# Minibinder substitutions against a DUF222 protein

The target was the DUF222 domain-containing protein of Mycobacteroides abscessus.

Target sequence: MFDELGDVELIDLIASAQRAEAQACARRFNAIGVLVDRHADLGKPDERDHHALDRWDRVASEVAAAQGITHALASSQMRYAQVLRHRLRAVAERFAAGDLDFRTVALIINRTELVDDEAVVARVDAAIVRALPRWARWSHKRITAALDALVLHFDQDAMRRNRSATDKRHLEIRPSETGSRSPRSGAPCRPSMPWRWTSAWICWPAPCARRIPGPRPSVAPMPSVH

Starting binder: SREEIREILRFYYRKIRRLIKRFRREFERDERRLERVLRSEGFSPREIEIVLDEVEDKHEHQMDLLLNLLFLLRYAIRHVS

Co-folded model of the target and the binder:
Amino acid sequence: MFDELGDVELIDLIASAQRAEAQACARRFNAIGVLVDRHADLGKPDERDHHALDRWDRVASEVAAAQGITHALASSQMRYAQVLRHRLRAVAERFAAGDLDFRTVALIINRTELVDDEAVVARVDAAIVRALPRWARWSHKRITAALDALVLHFDQDAMRRNRSATDKRHLEIRPSETGSRSPRSGAPCRPSMPWRWTSAWICWPAPCARRIPGPRPSVAPMPSVH
Amino acid sequence: SREEIREILRFYYRKIRRLIKRFRREFERDERRLERVLRSEGFSPREIEIVLDEVEDKHEHQMDLLLNLLFLLRYAIRHVS
């Protein structure tokens, strides 16, 4: 079947399949986002539900069961879905159109997460979308640097617009990069990197990942419960 | 009280936020050192880019758990009752 296709047809198939995967992934996150809004983030807690985290955990259990994934991964997906639905709407639109893969979307979400000012986020969101054509074939390292530069740029603009009175400490404490000479900066060794606790966490919305064809029958697992 | 719970949650929110910033700074320093070592060992710019991209990807996966915790703390602060 695929062996009968010409090279141009195969290339076109690769491209259209990649776009379809991205679109399906975006639809899944849209569905997750609706569930979160309905059951975990309605603005006001239901009088019968006194614990917001319990509601979050119930939604996470259903999302996890629907995908056959861990509760922790489902909870992370719910965060992504909420960010795409409410915080990074222009990025979400390009994701739904199939113009972004999930790994790039996750990077964007995580590098912008610490921005508190919603106006800054909206400007960063728009700037990311305009920059996407330039980011084609860039490494994640290069995209990360560009993301961080955008955040810094618009965060500093917001601080200047907010009047110096509300943010004098930012201006007064910007002695430059070397100014964090706290007395304890004499600590020569930094804490060890948390690398030794790399869990086997894989962010994979399974339909978004292109499987390498190759049915490898894995070794029969030890029998457990049936 | 509600306000006492909210204050405790804010304390941990700020603590986790600072921890994330610290880990990212430490990673950037370690990444620059790795790049220098790879260059001094004769790796090509393309090989270095591939290695650093994979290392950054693993770092972002590790940070994802802390960012999820930060988000849940913010969510809890908004919805404590």

All structures were computed rather than measured, so every effect on binding is a prediction.

## 1. Binder positions 23, 24 and 68

The first mutant changed phenylalanine 23 to arginine, arginine 24 to methionine and asparagine 68 to leucine. Phe23 had no lasting target contact, Arg24 hydrogen-bonded to the target's Asn110 backbone, and Asn68 rested on target Ser76. The modelled interface deteriorated. Met24 lay against target Leu114, and Leu68 against Ser75, Ser76 and Arg79. The binder shifted, and its Glu60 lost a salt bridge to target Arg111, suggesting that the new packing did not repay the lost polar bonds.

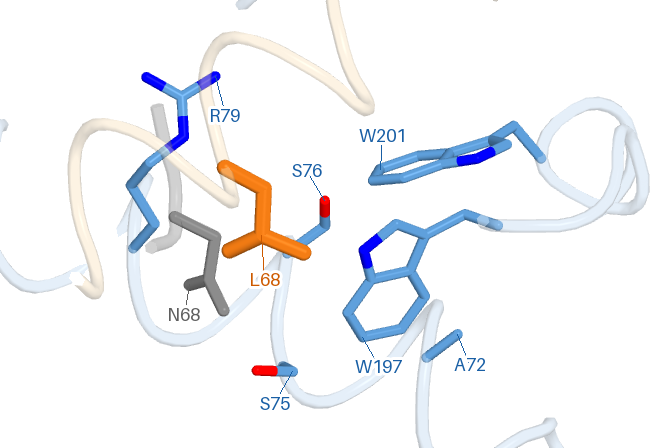
Asparagine 68 to leucine near target Ser75, Ser76 and Arg79, with the old side chain gray, the new orange and target residues blue. In every panel, a dashed line is a polar contact in that particular model; the description keeps to bonds found in a majority of the models.

## 2. Binder positions 56 and 62

Substitutions of glutamate 56 to aspartate and glutamine 62 to glutamate followed. Only Glu56 had a steady partner, target Lys141. Predicted binding was essentially unchanged, and the starting design remained the running best. Asp56 still met Lys141 while Glu62 reached target Trp195, so a shorter acid apparently sufficed at 56.

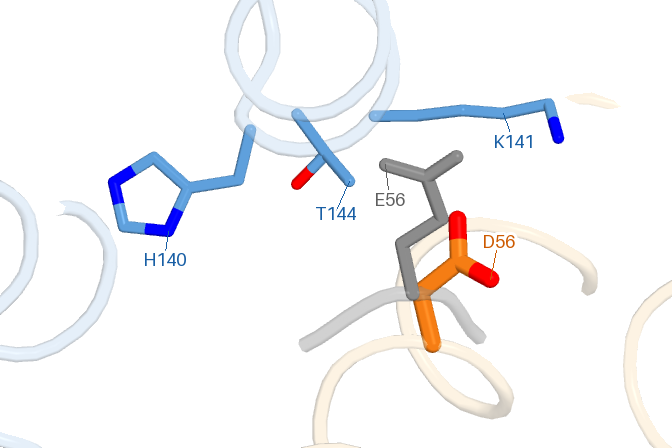
Glutamate 56 to aspartate beside target His140, Lys141 and Thr144.

## 3. Binder positions 23, 24 and 71

This mutant changed phenylalanine 23 to valine, arginine 24 to leucine and phenylalanine 71 to tyrosine. Besides Arg24's bond to Asn110, this involved Phe71's packing against target Trp56, Arg79 and Gln82. The modelled interface held level. Tyr71 kept Trp56 and Arg79, and Leu24 found target Trp195, which may have offset the lost hydrogen bond.

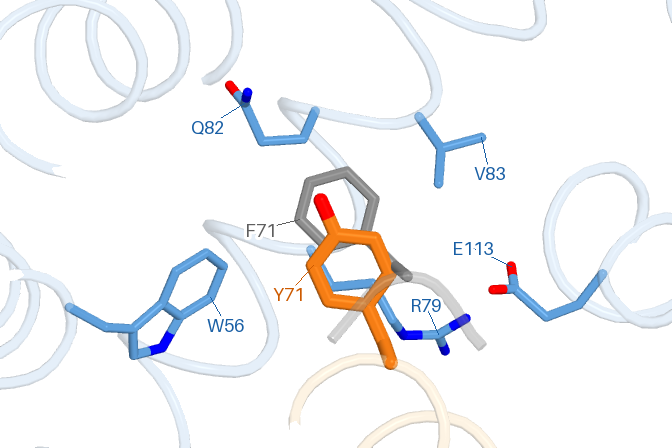
Phenylalanine 71 to tyrosine among target Trp56, Arg79 and Gln82.

## 4. Binder positions 24 and 56

Next came arginine 24 to valine and glutamate 56 to arginine, at residues touching target Arg111 and Lys141, respectively. The mutant was a poorer predicted binder. Val24 only grazed Arg111, Arg56 brought positive charge close to Lys141, and binder Glu60 again lost its salt bridge. Charge repulsion probably contributed.

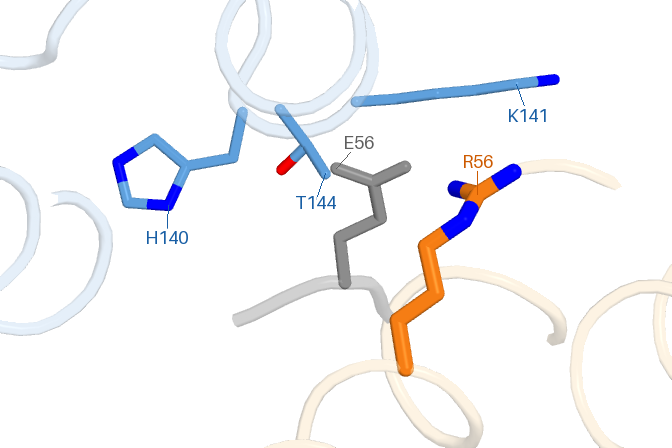
Glutamate 56 to arginine near target His140, Lys141 and Thr144.

## 5. Binder positions 49 and 72

The substitutions were glutamate 49 to asparagine and leucine 72 to isoleucine. Glu49 had leaned on target Ser139, and Leu72 on target Trp56. By the model, binding was about as likely as before. Ile72 preserved the hydrophobic contact, while Asn49 lost Ser139, which therefore seemed a dispensable partner for this position.

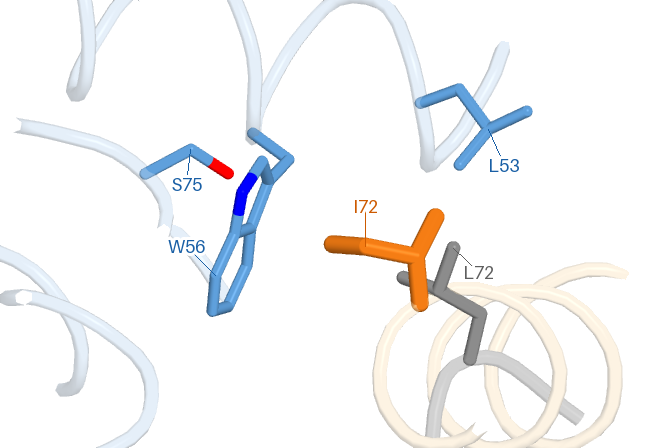
Leucine 72 to isoleucine beside target Leu53, Trp56 and Ser75.

## 6. Binder positions 21 and 70

This mutant combined lysine 21 to tryptophan with leucine 70 to arginine. Lys21 had rested against target Leu114, which Leu70 only brushed. The model made it less likely to bind. Yet Trp21 added contacts with target Ile173 and Pro175, and Arg70 formed salt bridges with target Glu113 and Asp116. These gains did not explain the decline, although larger side chains may have crowded the Leu114 patch.

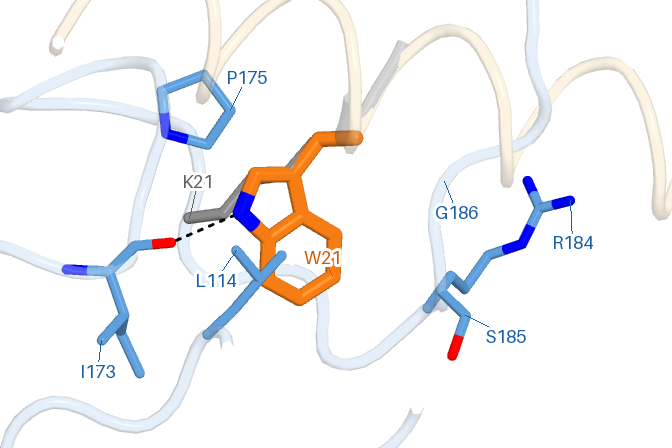
Lysine 21 to tryptophan near target Leu114, Ile173 and Pro175.

## 7. Binder positions 17, 23 and 64

Here the substitutions were arginine 17 to methionine, phenylalanine 23 to leucine and aspartate 64 to glutamate. Arg17 had bonded to the target's Asp116 and Leu114 backbone, and Asp64 to its Ser76, Arg79, Tyr80 and Asn110. The modelled interface deteriorated. Met17 merely packed against Leu114, and Glu64 retained only Tyr80. The longer acid probably fitted this polar cluster badly, but its effect could not be separated from the loss of Arg17.

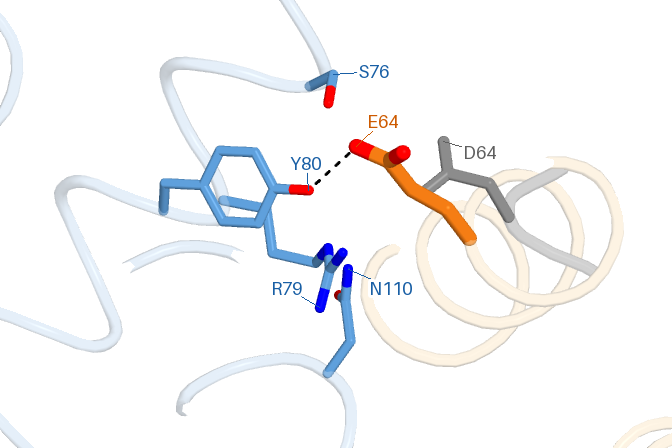
Aspartate 64 to glutamate among target Ser76, Arg79, Tyr80 and Asn110, with the old binder superimposed on the new pose.

## 8. Binder positions 24 and 49

Arginine 24 to leucine was paired with glutamate 49 to phenylalanine, replacing residues that met target Asn110 and Arg111, and target Ser139, respectively. A poorer predicted binder resulted. It adopted a different pose, with Phe49 on target Met193 and Leu24 scarcely reaching Arg111. Since mutant 3 had tolerated Leu24, the exposed aromatic ring may have encouraged a less favorable placement.

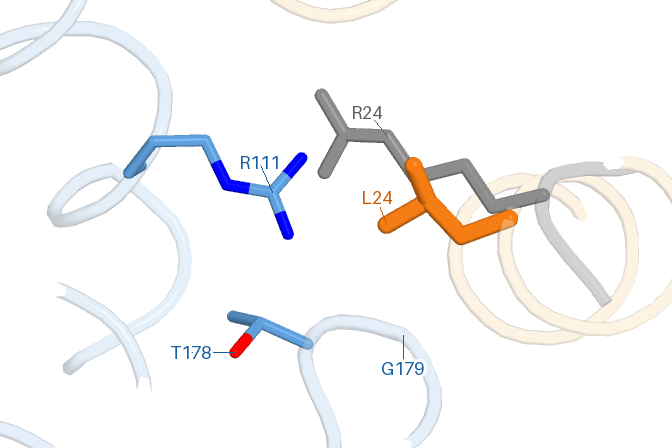
Arginine 24 to leucine near target Arg111, with the old binder superimposed on the new pose.

## 9. Binder positions 65, 66 and 67

Adjacent residues in the second helix changed: leucine 65 to proline, leucine 66 to valine and leucine 67 to tyrosine. Only Leu67 had steady partners, target Asn110 and Glu113. The modelled interface improved, and all three substitutions entered the running best. Tyr67 kept both partners, and Pro65 grazed target Ile202. In the first helix, binder Tyr13 gained a hydrogen bond to target Asp116, while Ile20 and Arg24 settled against target Leu114. Proline often bends helices and may have helped reseat the binder, though no substitution was tested alone.

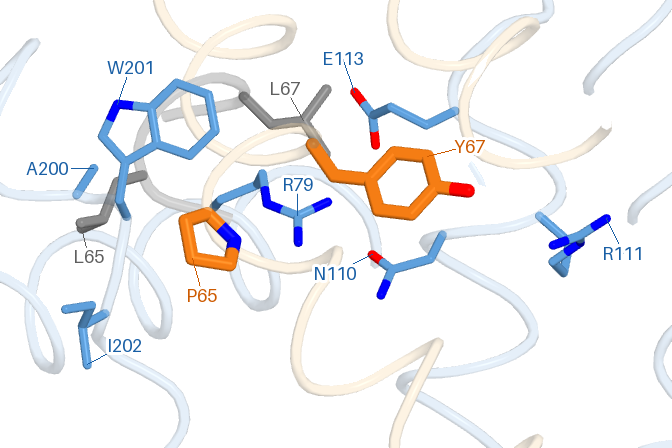
Leucine 67 to tyrosine and leucine 65 to proline, with target Asn110, Glu113 and Ile202.

## 10. Binder positions 33 and 56

This mutant changed arginine 33 to glutamate and glutamate 56 to asparagine. Arg33 had no steady partner, whereas Glu56 now touched target Lys141 and hydrogen-bonded to Thr144. It was a better predicted binder and became the running best, with both substitutions retained. Asn56 stayed against Lys141, which gained a salt bridge to binder Glu31. Neutralizing position 56 may have freed the lysine for that pairing, although Glu33 could have helped indirectly.

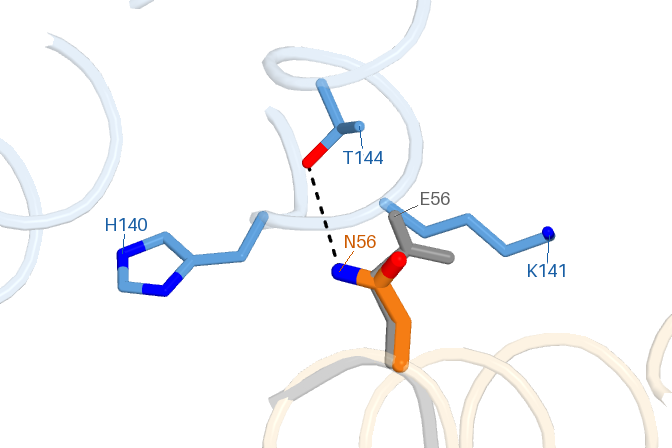
Glutamate 56 to asparagine near target Lys141 and Thr144, with the old binder superimposed on the new pose.

## 11. Binder positions 23, 31 and 68

The next substitutions were phenylalanine 23 to alanine, glutamate 31 to glutamine and asparagine 68 to aspartate. Glu31 had paired with target Lys141, and Asn68 had met target Ser76 and Arg79. Predicted binding changed little, so none was kept. Gln31 still touched Lys141, and a new salt bridge from Asp68 to Arg79 perhaps balanced the one lost.

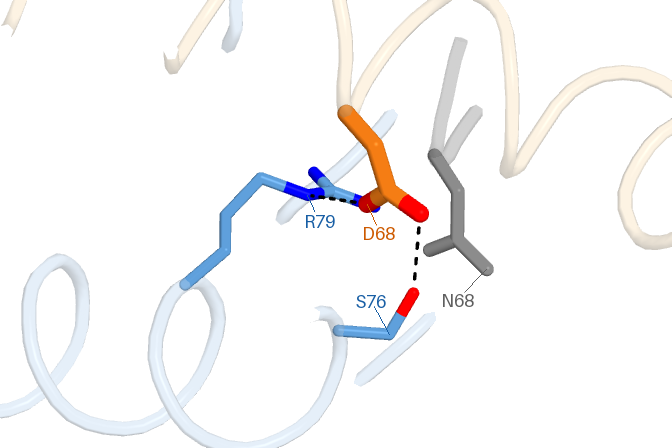
Asparagine 68 to aspartate beside target Ser76 and Arg79.

## 12. Binder positions 31, 65 and 79

This mutant carried glutamate 31 to tryptophan, proline 65 to glutamate and histidine 79 to leucine. Glu31 had bridged to target Lys141, Pro65 lacked a stable contact, and His79 lay on target Leu42. Binding became less likely, by the model. Trp31 only packed against Lys141, Leu79 left Leu42, and binder Tyr75 lost target Trp56. Loosening at both ends of the interface plausibly contributed.

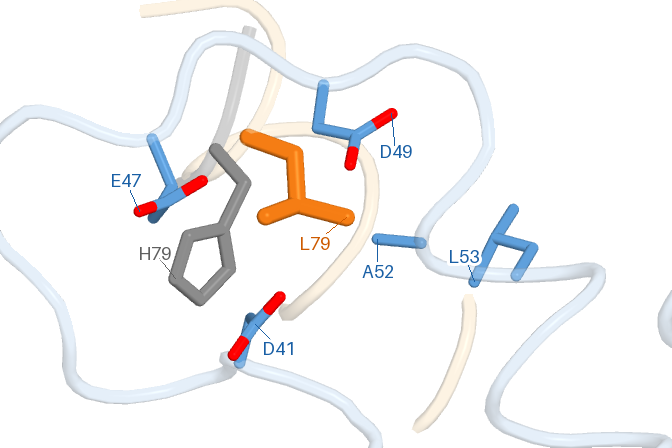
Histidine 79 to leucine near target Asp49 and Ala52, with the old binder superimposed on the new pose.

## 13. Binder positions 2, 26 and 70

The substitutions were arginine 2 to glutamate, glutamate 26 to glycine and leucine 70 to phenylalanine. Of these residues, only Leu70 brushed the target, at Glu113 and Leu114. The modelled interface deteriorated sharply. The binder could not be placed reliably, leaving no contacts to interpret. Glycine may have destabilized the first helix, or position 70 may have lacked room, as suspected for mutant 6.

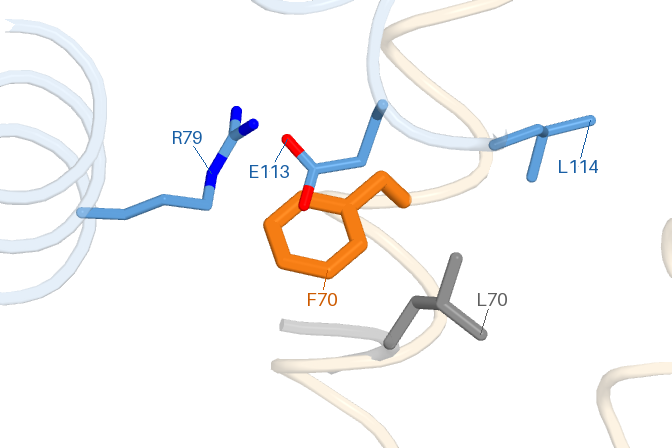
Leucine 70 to phenylalanine near target Glu113 and Leu114, with the mutant superimposed on the earlier design's pose.

## 14. Binder positions 23, 65 and 69

Phenylalanine 23 to tyrosine, proline 65 to methionine and leucine 69 to arginine replaced residues without lasting target contacts. The mutant was a comparable predicted binder and was not carried forward. Arg69 reached target Trp201 and Trp204, perhaps compensating as binder Asn68 lost its hydrogen bond to target Arg79. Proline thus appeared inessential here.

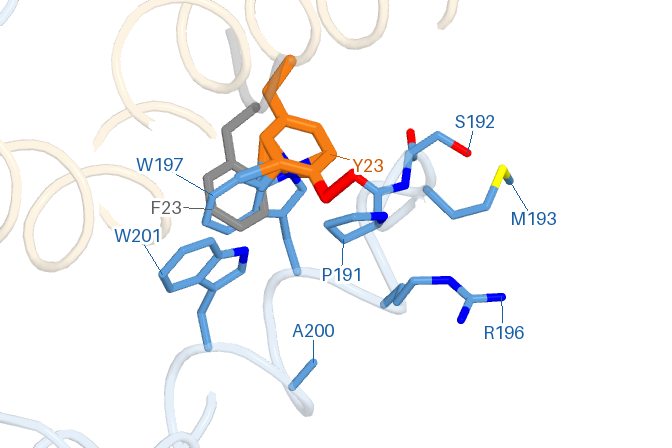
Phenylalanine 23 to tyrosine near target Met193, Trp197 and Trp201.

## 15. Binder positions 30 and 59

This mutant changed aspartate 30 to lysine and histidine 59 to phenylalanine. Asp30 had skimmed target Ser192 and Met193, and His59 had no steady partner. The modelled interface was much the same. Lys30 made no lasting contact and Phe59 only grazed target Arg111, suggesting that both positions were peripheral.

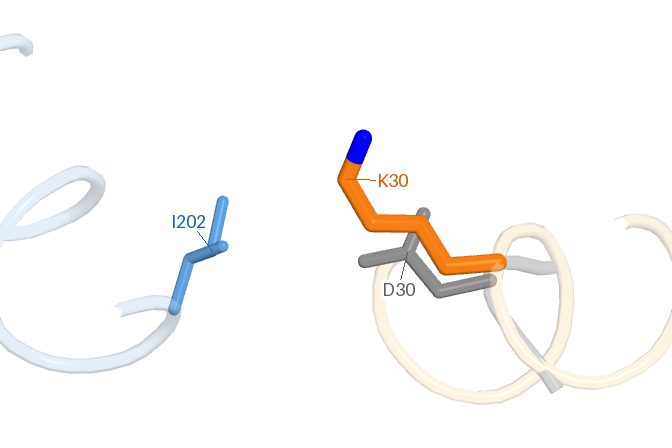
Aspartate 30 to lysine with target Ile202, the old binder superimposed on the new pose.

## 16. Binder positions 31, 60 and 62

The substitutions were glutamate 31 to arginine, glutamate 60 to lysine and glutamine 62 to arginine. The glutamates had formed salt bridges with target Lys141 and Arg111, respectively, while Gln62 brushed target Trp197 and Pro215. By the model, this mutant was far less likely to bind. Both bridges vanished, Lys60 approached target Arg103, and binder Asp53 lost its hydrogen bonds to the target's His140 and Lys141 backbone. Repulsion from this basic surface probably outweighed Arg62's new packing on target Trp197 and Trp201.

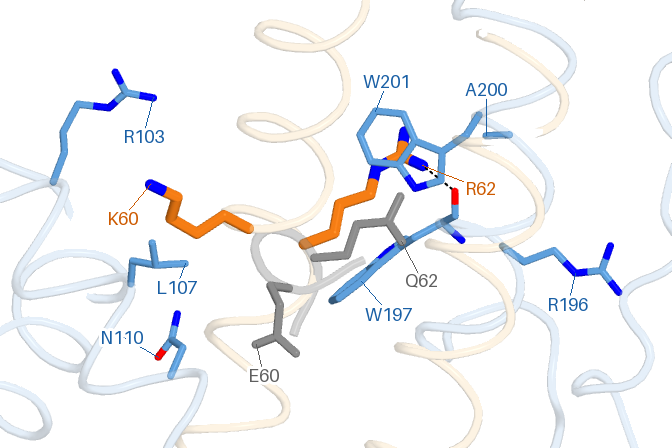
Glutamine 62 to arginine and glutamate 60 to lysine, with target Arg103, Leu107, Trp197 and Trp201.

## 17. Binder positions 29, 65 and 69

This mutant combined arginine 29 to threonine, proline 65 to alanine and leucine 69 to valine. Only Arg29 had touched the target, lightly, at Ser192. It was a poorer predicted binder. None of the new residues held a contact, but binder Arg74 lost its salt bridge to target Asp116, suggesting an indirect effect through a shifted pose.

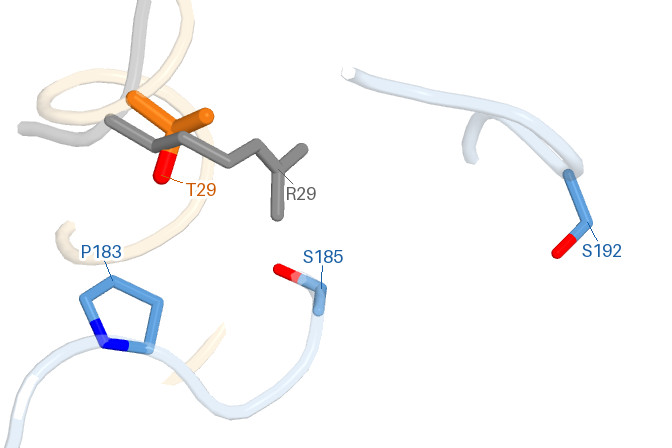
Arginine 29 to threonine near target Pro183, Ser185 and Ser192.

## The best design and what the predictions favored

Mutant 10 was the best predicted binder overall, with a confidently modelled interface. It carried Glu33, Asn56, Pro65, Val66 and Tyr67.

Final binder: SREEIREILRFYYRKIRRLIKRFRREFERDERELERVLRSEGFSPREIEIVLDEVNDKHEHQMDPVYNLLFLLRYAIRHVS

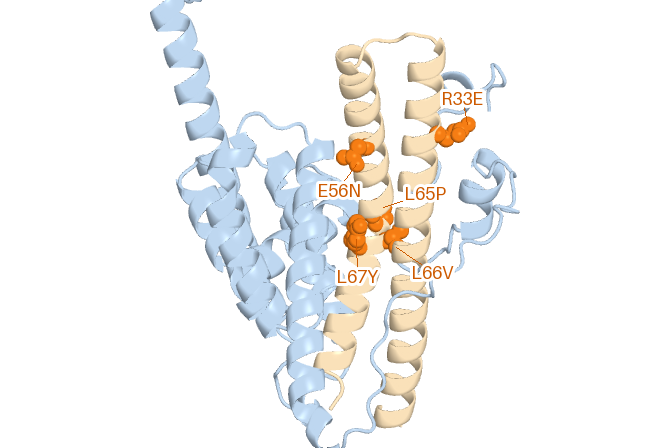
The final complex, with the target pale blue, the binder pale orange and substituted side chains as orange spheres.

The predictions favored charge matching across the interface, although substitutions were always tested in combination. Acidic binder residues Glu31, Asp57 and Glu60 faced target Lys141, Arg103 and Arg111, respectively, with Asp53 bonding to the nearby target backbone and a neutral Asn56 alongside. The short Asp64 suited the target's Ser76, Arg79, Tyr80 and Asn110 cluster, supported by asparagine or aspartate at 68. Target Glu113 and Asp116 were met by binder Arg74, and Asp116 also by Arg17 and Tyr13.

Packing came from binder Ile20, Lys21 and Arg24 around target Leu114, Tyr67 against target Asn110 and Glu113, and aromatic or aliphatic residues at 71, 72 and 75 against target Trp56.

The predictions disfavored mutants with positive charge at binder positions 31, 56 or 60, larger side chains at 21, 64 or 70, phenylalanine at 49, or glycine within the first helix. Every mutant that lost the salt bridge between binder Glu60 and target Arg111 was a poorer predicted binder, and extra contacts alone did not ensure improvement.